Scientist: The target is a bacterial cupin type-2 domain-containing protein.

Target sequence: MTGKPVINLADVPLKYIGNGKAFKARVGSFAHLIGSKGLGAMLHVVEPGEKAFPFHAHHLIHELFVILEGEGTYRFGDERFAVKAGDVCAAPTGGPEVAHQLINTGTTPLKYLGISNIAETEVVEYPDSKKFAVMSRFDWANPGGGGVRFVGRAETSLNYYDGEDT

Starting minibinder: GSMTDAELQAFIQDKILDYIDFAEEAEENGEADEESLEEYLNEMAEEVMEAAEENGYSPEQAEQQFYFLLPQAMHFGGAATDAMRRSRQ

Predicted starting complex, target first:
């Protein structure tokens, strides 16, 4: 905790995130460093050809992206938009029609802020891979002691009464 | 296979924390380079997959959990990592 409500983005610690393949970025969460409580905030630095996260839609978390440096492509639903420094991208809640992704299709680093509200429960849809995730009541201090965390596809759905007839 | 589901989840979190600690130490020492961080992250994911397989769990599902939870832990910064460090006790 910094004890101050101000931070310069150059001072945000960045950490690598990715899968060693198509998903690579350096990211730094900073809302907690300056005492922000109702909004999440993350700095992203994405090298040419890379992307930080899969194409996705949030059901409860609204996002805005502010492009600080570089150029890229913003996927939104079935559309693609060229973006550059100074652009702001909206990611409203919904399903596949508002799914979004930033991709560095330029030749220099793409730097942007992601700003969001916070939700204790979330469902995320991933239209490219036809899967979804649920996270609710997650407790980092008790891994396996409760909460819901699931990533899966509809074909793994169970019968409503499965396991209930005892 | 003697590991319970709760024990597997704790192991996955432990490997996430190992990566985060490695990355933080590398950054503090001025030694953070993308290749070294990527290699260590891959090692942690492999350990998760191996533990799952050895204990009768799907290594693919354990890997999914590792990569799903990693950005969440990093997003919440110190709050999440402090909670994870306490649970290691």
């Amino acid at each position: 905790m910094t004890g101050k409500p101000v931070i310069n983005l150059a001072d945000v610690p960045l950490k690598y995130i990715g899968n060693g393949k198509a998903f690579k970025a350096r990211v730094g969460s900073f809302a907690h460093l300056i005492g922000s409580k109702g909004l999440g905030a993350m700095l992203h630095v994405v090298e040419p050809g890379e992307k930080a996260f899969p194409f996705h839609a949030h059901h409860l978390i609204h996002e805005l992206f502010v492009i600080l440096e570089g150029e890229g492509t913003y996927r939104f639903g079935d559309e693609r938009f060229a973006v550059k420094a100074g652009d702001v991208c909206a990611a409203p809640t919904g399903g596949p029609e508002v799914a979004h992704q930033l991709i560095n299709t330029g030749t220099t680093p793409l730097k942007y802020l992601g700003i969001s509200n916070i939700a204790e429960t979330e469902v995320v849809e991933y239209p490219d891979s036809k899967k979804f995730a649920v996270m609710s009541r997650f407790d980092w201090a008790n891994p396996g002691g409760g909460g819901v965390r699931f990533v899966g596809r509809a074909e793994t759905s169970l019968n409503y009464y499965d396991g209930e007839d005892t | 296979g003697s590991m319970t589901d709760a024990e597997l989840q704790a192991f996955i979190q432990d490997k996430i924390l190992d990566y985060i600690d490695f990355a933080e130490e590398a950054e503090e020492n001025g030694e953070a380079d993308e290749e070294s961080l990527e290699e260590y992250l891959n090692e942690m994911a492999e350990e998760v997959m191996e533990a799952a397989e050895e204990n009768g769990y799907s290594p693919e599902q354990a890997e999914q959990q590792f990569y799903f939870l990693l950005p969440q832990a990093m997003h919440f910064g110190g709050a999440a990592t402090d909670a994870m460090r306490r649970s290691r006790q």

Colleague: All structures and binding changes here come from a model's prediction of each variant's interface, not from measurement.

Scientist: What happens with lysine in place of the binder's Glu27 and arginine in place of Ala80?

Colleague: The calculation disfavors the pair. Glu27 in helix 1 grazes target Leu14, and Ala80 in helix 4 rests on target Trp140. Arginine might crowd that ring, but the variant cannot be placed reliably, so the cause stays open.

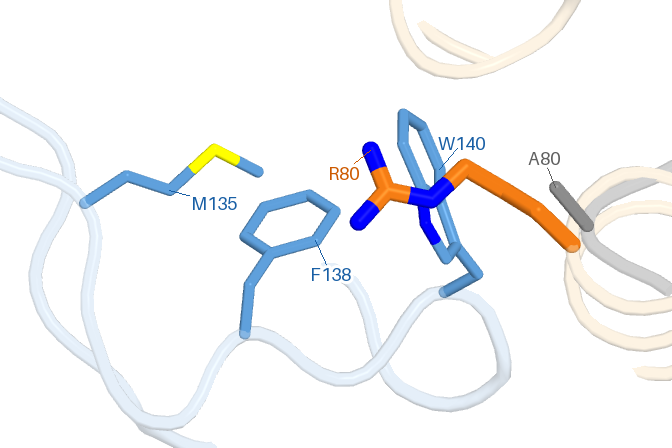
Arginine (orange) replaces binder Ala80 (gray) near target Met135, Phe138 and Trp140 (blue), overlaid on the earlier pose. Each close-up shows one of several predicted models, with close polar atoms joined by dashes; the description keeps to bonds found in a majority of the models.

Scientist: And valine in place of Glu24, with alanine in place of Leu37 in helix 2?

Colleague: The prediction hardly moves. Valine gives up a salt bridge to target Lys15, while alanine still touches target Tyr16. Binder Tyr19 gains packing there, perhaps compensating.

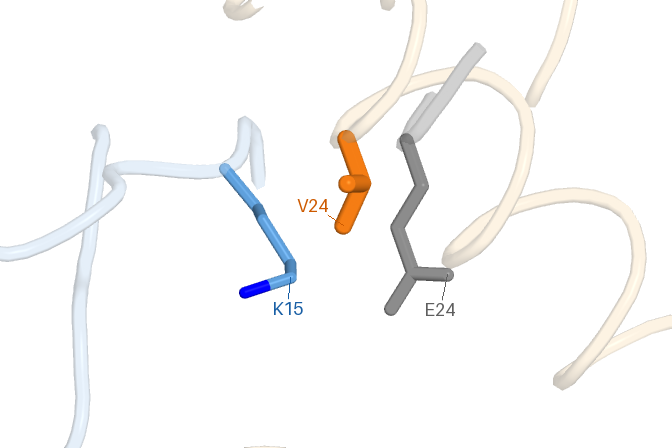
Valine replaces binder Glu24 near target Lys15.

Scientist: What about threonine in place of Tyr67, in helix 3?

Colleague: It is disfavored. The tyrosine only brushes target Gly18 and Asn19, which doesn't explain why the variant lacks a dependable pose.

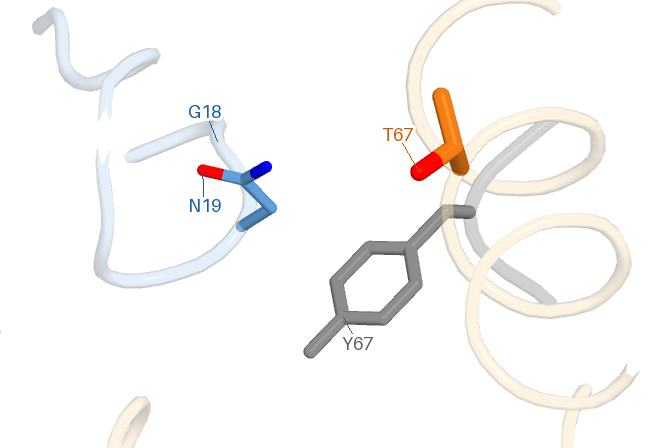
Threonine replaces binder Tyr67 near target Gly18 and Asn19.

Scientist: Isoleucine in place of Ala6 and leucine in place of Tyr19, both in helix 1?

Colleague: The calculation disfavors them, leaving the pose uncertain. Ala6 skims target Gly144, and Tyr19 hydrogen-bonds to the backbone of target Tyr16. Leucine's lack of a hydroxyl may matter, though either substitution could be responsible.

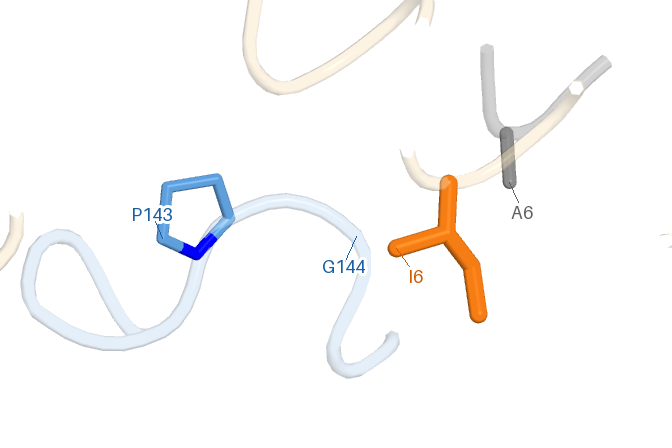
Isoleucine replaces binder Ala6 near target Pro143 and Gly144.

Scientist: How does glutamine in place of Glu24 fare?

Colleague: It is disfavored, with no trustworthy placement. Glutamine cannot form the salt bridge to target Lys15, but neither can valine, which is tolerated alongside Ala37, so charge alone is an incomplete explanation.

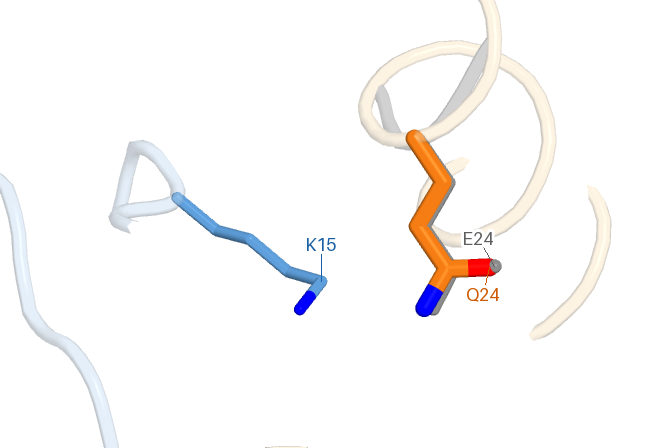
Glutamine replaces binder Glu24 near target Lys15, overlaid on the earlier pose.

Scientist: And valine in place of Gln13, in helix 1?

Colleague: This is favored and succeeds the start as the running best. Glutamine touches target Trp140 and Pro143 and hydrogen-bonds to the Trp140 backbone. Valine keeps only the proline contact, while binder Ala6 and Tyr19 settle against target Gly144 and Tyr16, respectively. A compact nonpolar side chain may seat the helix better.

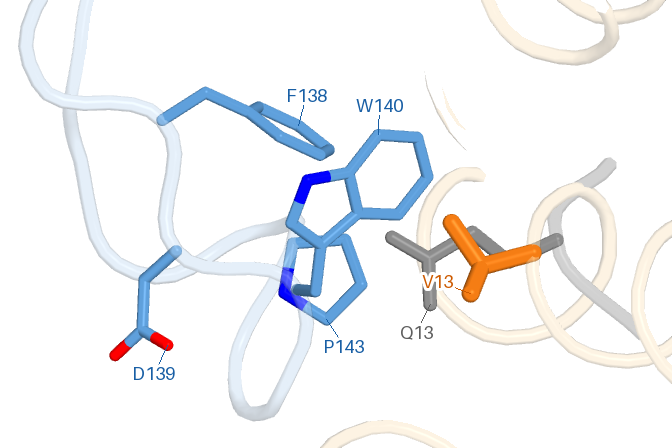
Valine replaces binder Gln13 near target Trp140 and Pro143.

Scientist: What about glutamate in place of Leu37?

Colleague: The calculation strongly favors it, making it the running best. Leucine simply leans on target Tyr16, whereas glutamate hydrogen-bonds to that residue's backbone and forms a salt bridge with target Arg26. Binder Tyr19 loses its packing, but the carboxylate seems to satisfy polar groups that a hydrocarbon cannot.

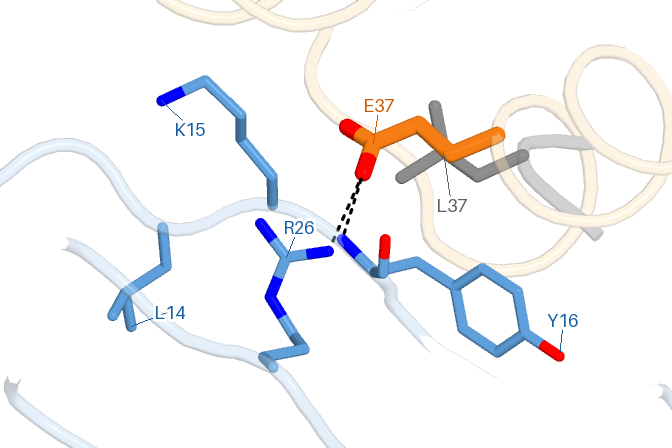
Glutamate replaces binder Leu37 near target Tyr16 and Arg26.

Scientist: Aspartate in place of Glu24?

Colleague: The result is about level, so Glu24 stays. The shorter acid keeps the salt bridge to target Lys15, though it no longer lies against that residue.

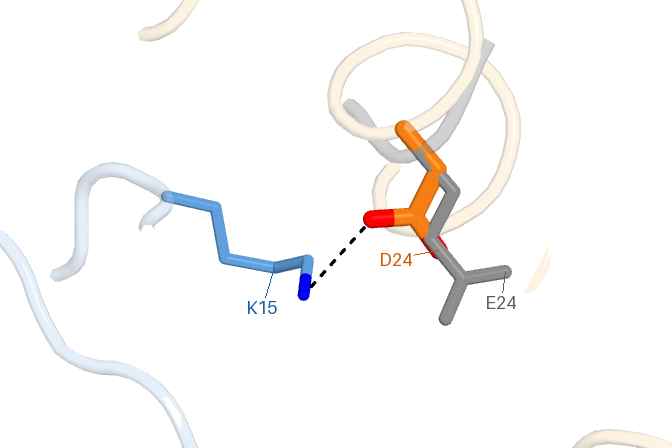
Aspartate replaces binder Glu24 near target Lys15.

Scientist: And tyrosine in place of Glu38, in helix 2?

Colleague: The calculation is indifferent, and it isn't kept. Glutamate touches target Tyr16; tyrosine adds target Ile17, Gly20 and Lys24, plus hydrogen bonds to the backbone of target Ile17 and Ala25. Losses elsewhere, including binder Glu37's salt bridge, may cancel those gains.

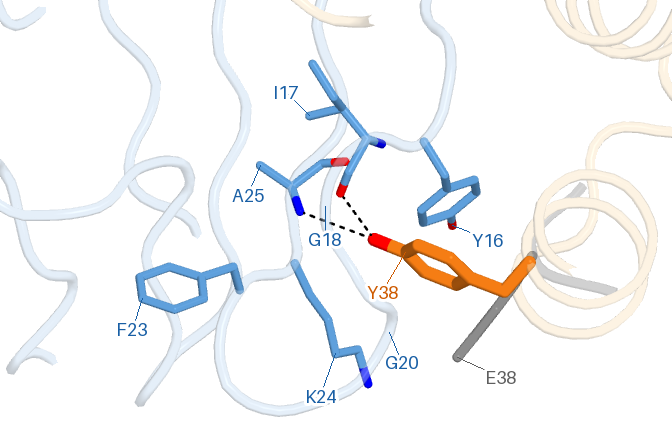
Tyrosine replaces binder Glu38 near target Tyr16, Ile17, Gly20, Lys24 and Ala25.

Scientist: What of arginine in place of loop residue Gly77, with isoleucine in place of Ala83 in helix 4?

Colleague: Together they are disfavored. Position 77 trades glancing contacts with target Ser29 and His32 for one with target Ile118, and isoleucine meets target Trp140 and Ala141 as alanine does. These contacts offer no clear reason.

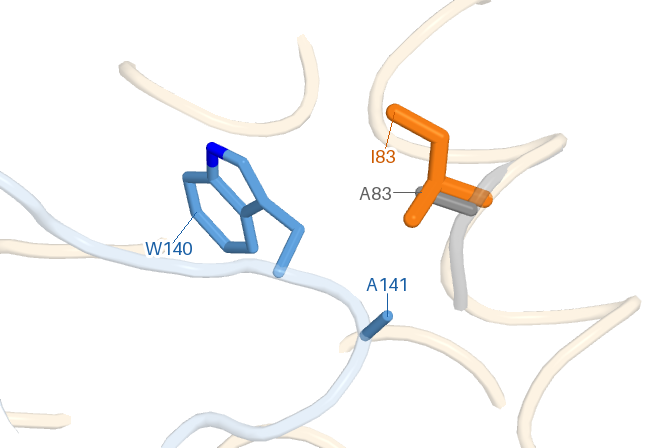
Isoleucine replaces binder Ala83 near target Trp140 and Ala141.

Scientist: Glutamine in place of Phe76 in helix 3, and proline in place of Ala79 in helix 4?

Colleague: The calculation favors this variant, and both substitutions join the running best. Position 76 exchanges packing against target Ile118 for a hydrogen bond to target Trp140. Proline rests on target His32, where alanine has no lasting contact. Either could supply the gain.

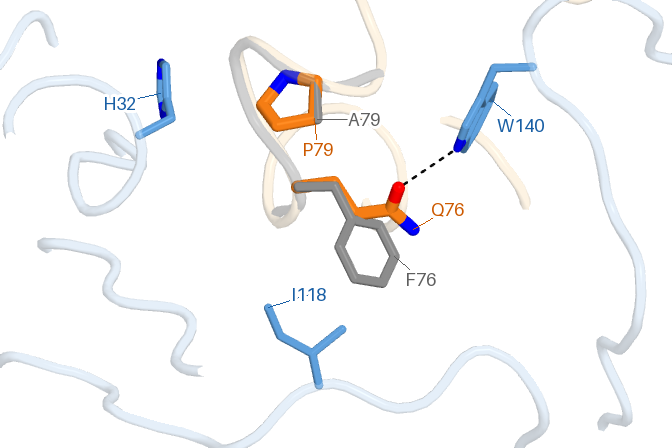
Glutamine and proline replace binder Phe76 and Ala79 near target His32, Ile118 and Trp140.

Scientist: How about glutamate in place of Gln72, in helix 3?

Colleague: It comes out roughly even, so Gln72 remains. The similarly shaped side chains both lie against target Met135 and Trp140. Binder Glu37 loses its salt bridge without evident cost, suggesting that bridge is dispensable.

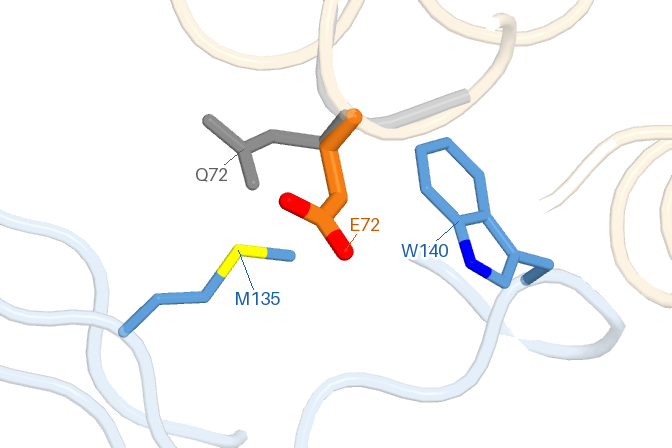
Glutamate replaces binder Gln72 near target Met135 and Trp140.

Scientist: And aspartate in place of Glu24 on this running best?

Colleague: Again there is little change, and it isn't adopted. The salt bridge to target Lys15 survives, although binder positions 20 and 24 both stop packing against that lysine.

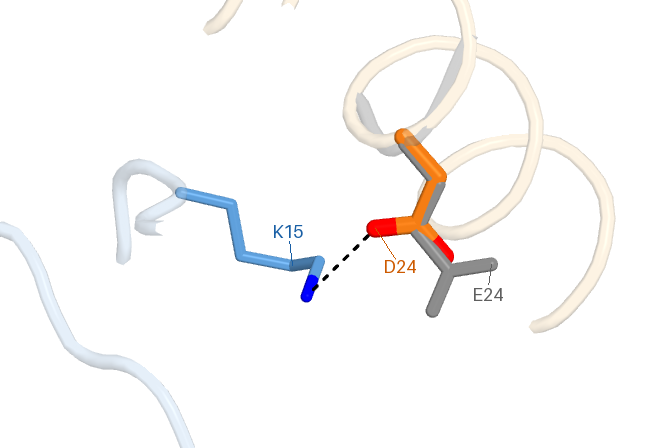
Aspartate replaces binder Glu24 beside target Lys15.

Scientist: Arginine in place of Glu27, with tryptophan in place of Ala83?

Colleague: That pair is disfavored. Glu27 by now has a salt bridge with target Arg26; arginine loses it, keeping only the contact with target Pro13. Tryptophan touches target Ala141 but not Trp140, and binder Gln76 and Pro79 lose their partners. Charge reversal, bulk or both may be responsible.

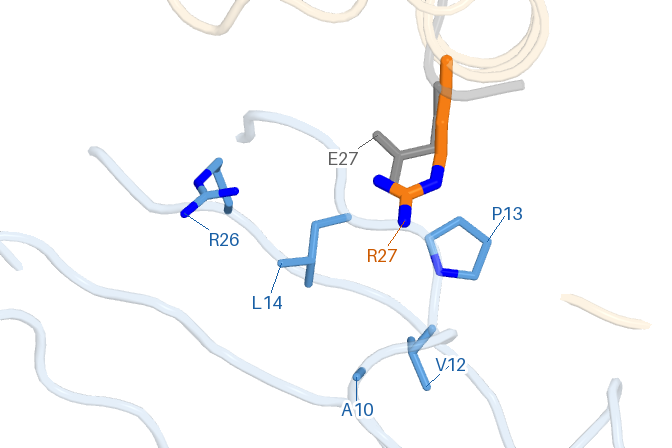
Arginine replaces binder Glu27 near target Pro13, Leu14 and Arg26.

Scientist: What about tyrosine in place of loop residue Ala32, and tryptophan in place of Met84 in helix 4?

Colleague: The calculation disfavors them. Tyrosine presses on target Arg26, which alanine scarcely reaches, and position 84 moves from target Trp140 to Ala141 and Pro143. Binder Gln76's hydrogen bond and Glu37's salt bridge disappear, so the larger rings may disturb neighboring contacts.

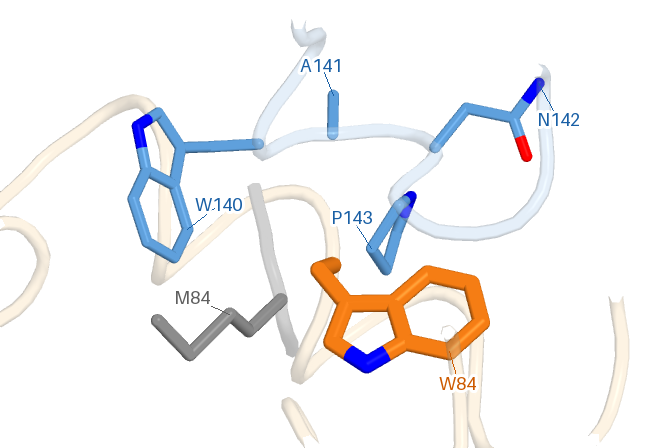
Tryptophan replaces binder Met84 near target Trp140, Ala141 and Pro143.

Scientist: Threonine in place of Ala6?

Colleague: It is neither favored nor disfavored, so Ala6 stays. Both sit against target Gly144, and the hydroxyl finds no new partner.

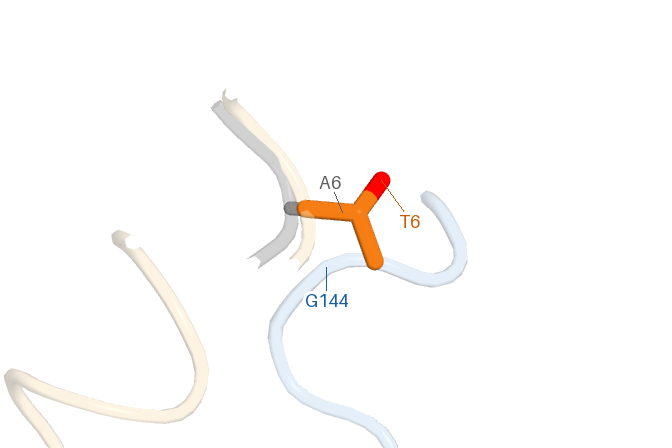
Threonine replaces binder Ala6 near target Gly144.

Scientist: And phenylalanine in place of Ala10 in helix 1, with tyrosine in place of Glu37?

Colleague: This variant is strongly disfavored. Alanine only skims target Pro143, while phenylalanine covers it and its neighbors Asn142 and Gly144. Tyrosine still touches target Tyr16 but forfeits the backbone hydrogen bond and the salt bridge to target Arg26. That fits a preference for glutamate, although phenylalanine may contribute.

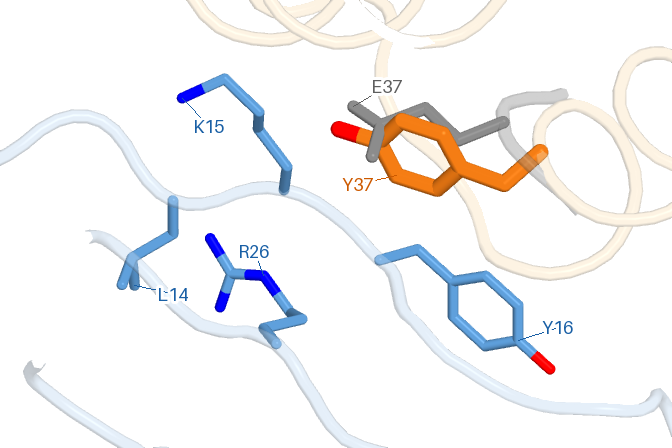
Tyrosine replaces binder Glu37 near target Tyr16 and Arg26.

Scientist: Which design is best overall?

Colleague: The one carrying Val13, Glu37, Gln76 and Pro79. The calculation strongly favors it over the start and predicts its interface confidently.

Its sequence: GSMTDAELQAFIVDKILDYIDFAEEAEENGEADEESEEEYLNEMAEEVMEAAEENGYSPEQAEQQFYFLLPQAMHQGGPATDAMRRSRQ

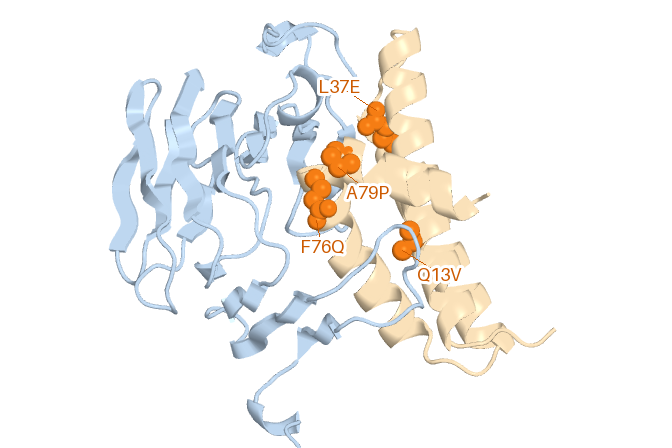
The final complex shows the target in pale blue, the binder in pale orange and the substituted side chains as orange spheres.

Scientist: So what does this target want from a binder?

Colleague: The predictions favor a largely nonpolar surface around target Met135, Trp140 and Pro143, supplied by binder Val13, Phe68, Leu69, Ala73, Ala80, Ala83 and Met84. Of these, only Val13 is supported by a single substitution. Binder Gln76 and Pro79 are favored as a pair, adding a hydrogen bond and a ring contact nearby.

Around target Lys15, Tyr16 and Arg26, they favor acidic partners. Binder Glu37 has the clearest support, perhaps more for its backbone hydrogen bond than its salt bridge, and position 24 accepts either acid.

They argue against glutamine at binder position 24 and threonine at 67. From paired substitutions only, they also caution against bulk at 80, 83 or 84, positive charge at 27, leucine at 19 and tyrosine at 37. Extra contacts alone, as tyrosine at 38 shows, need not improve predicted binding.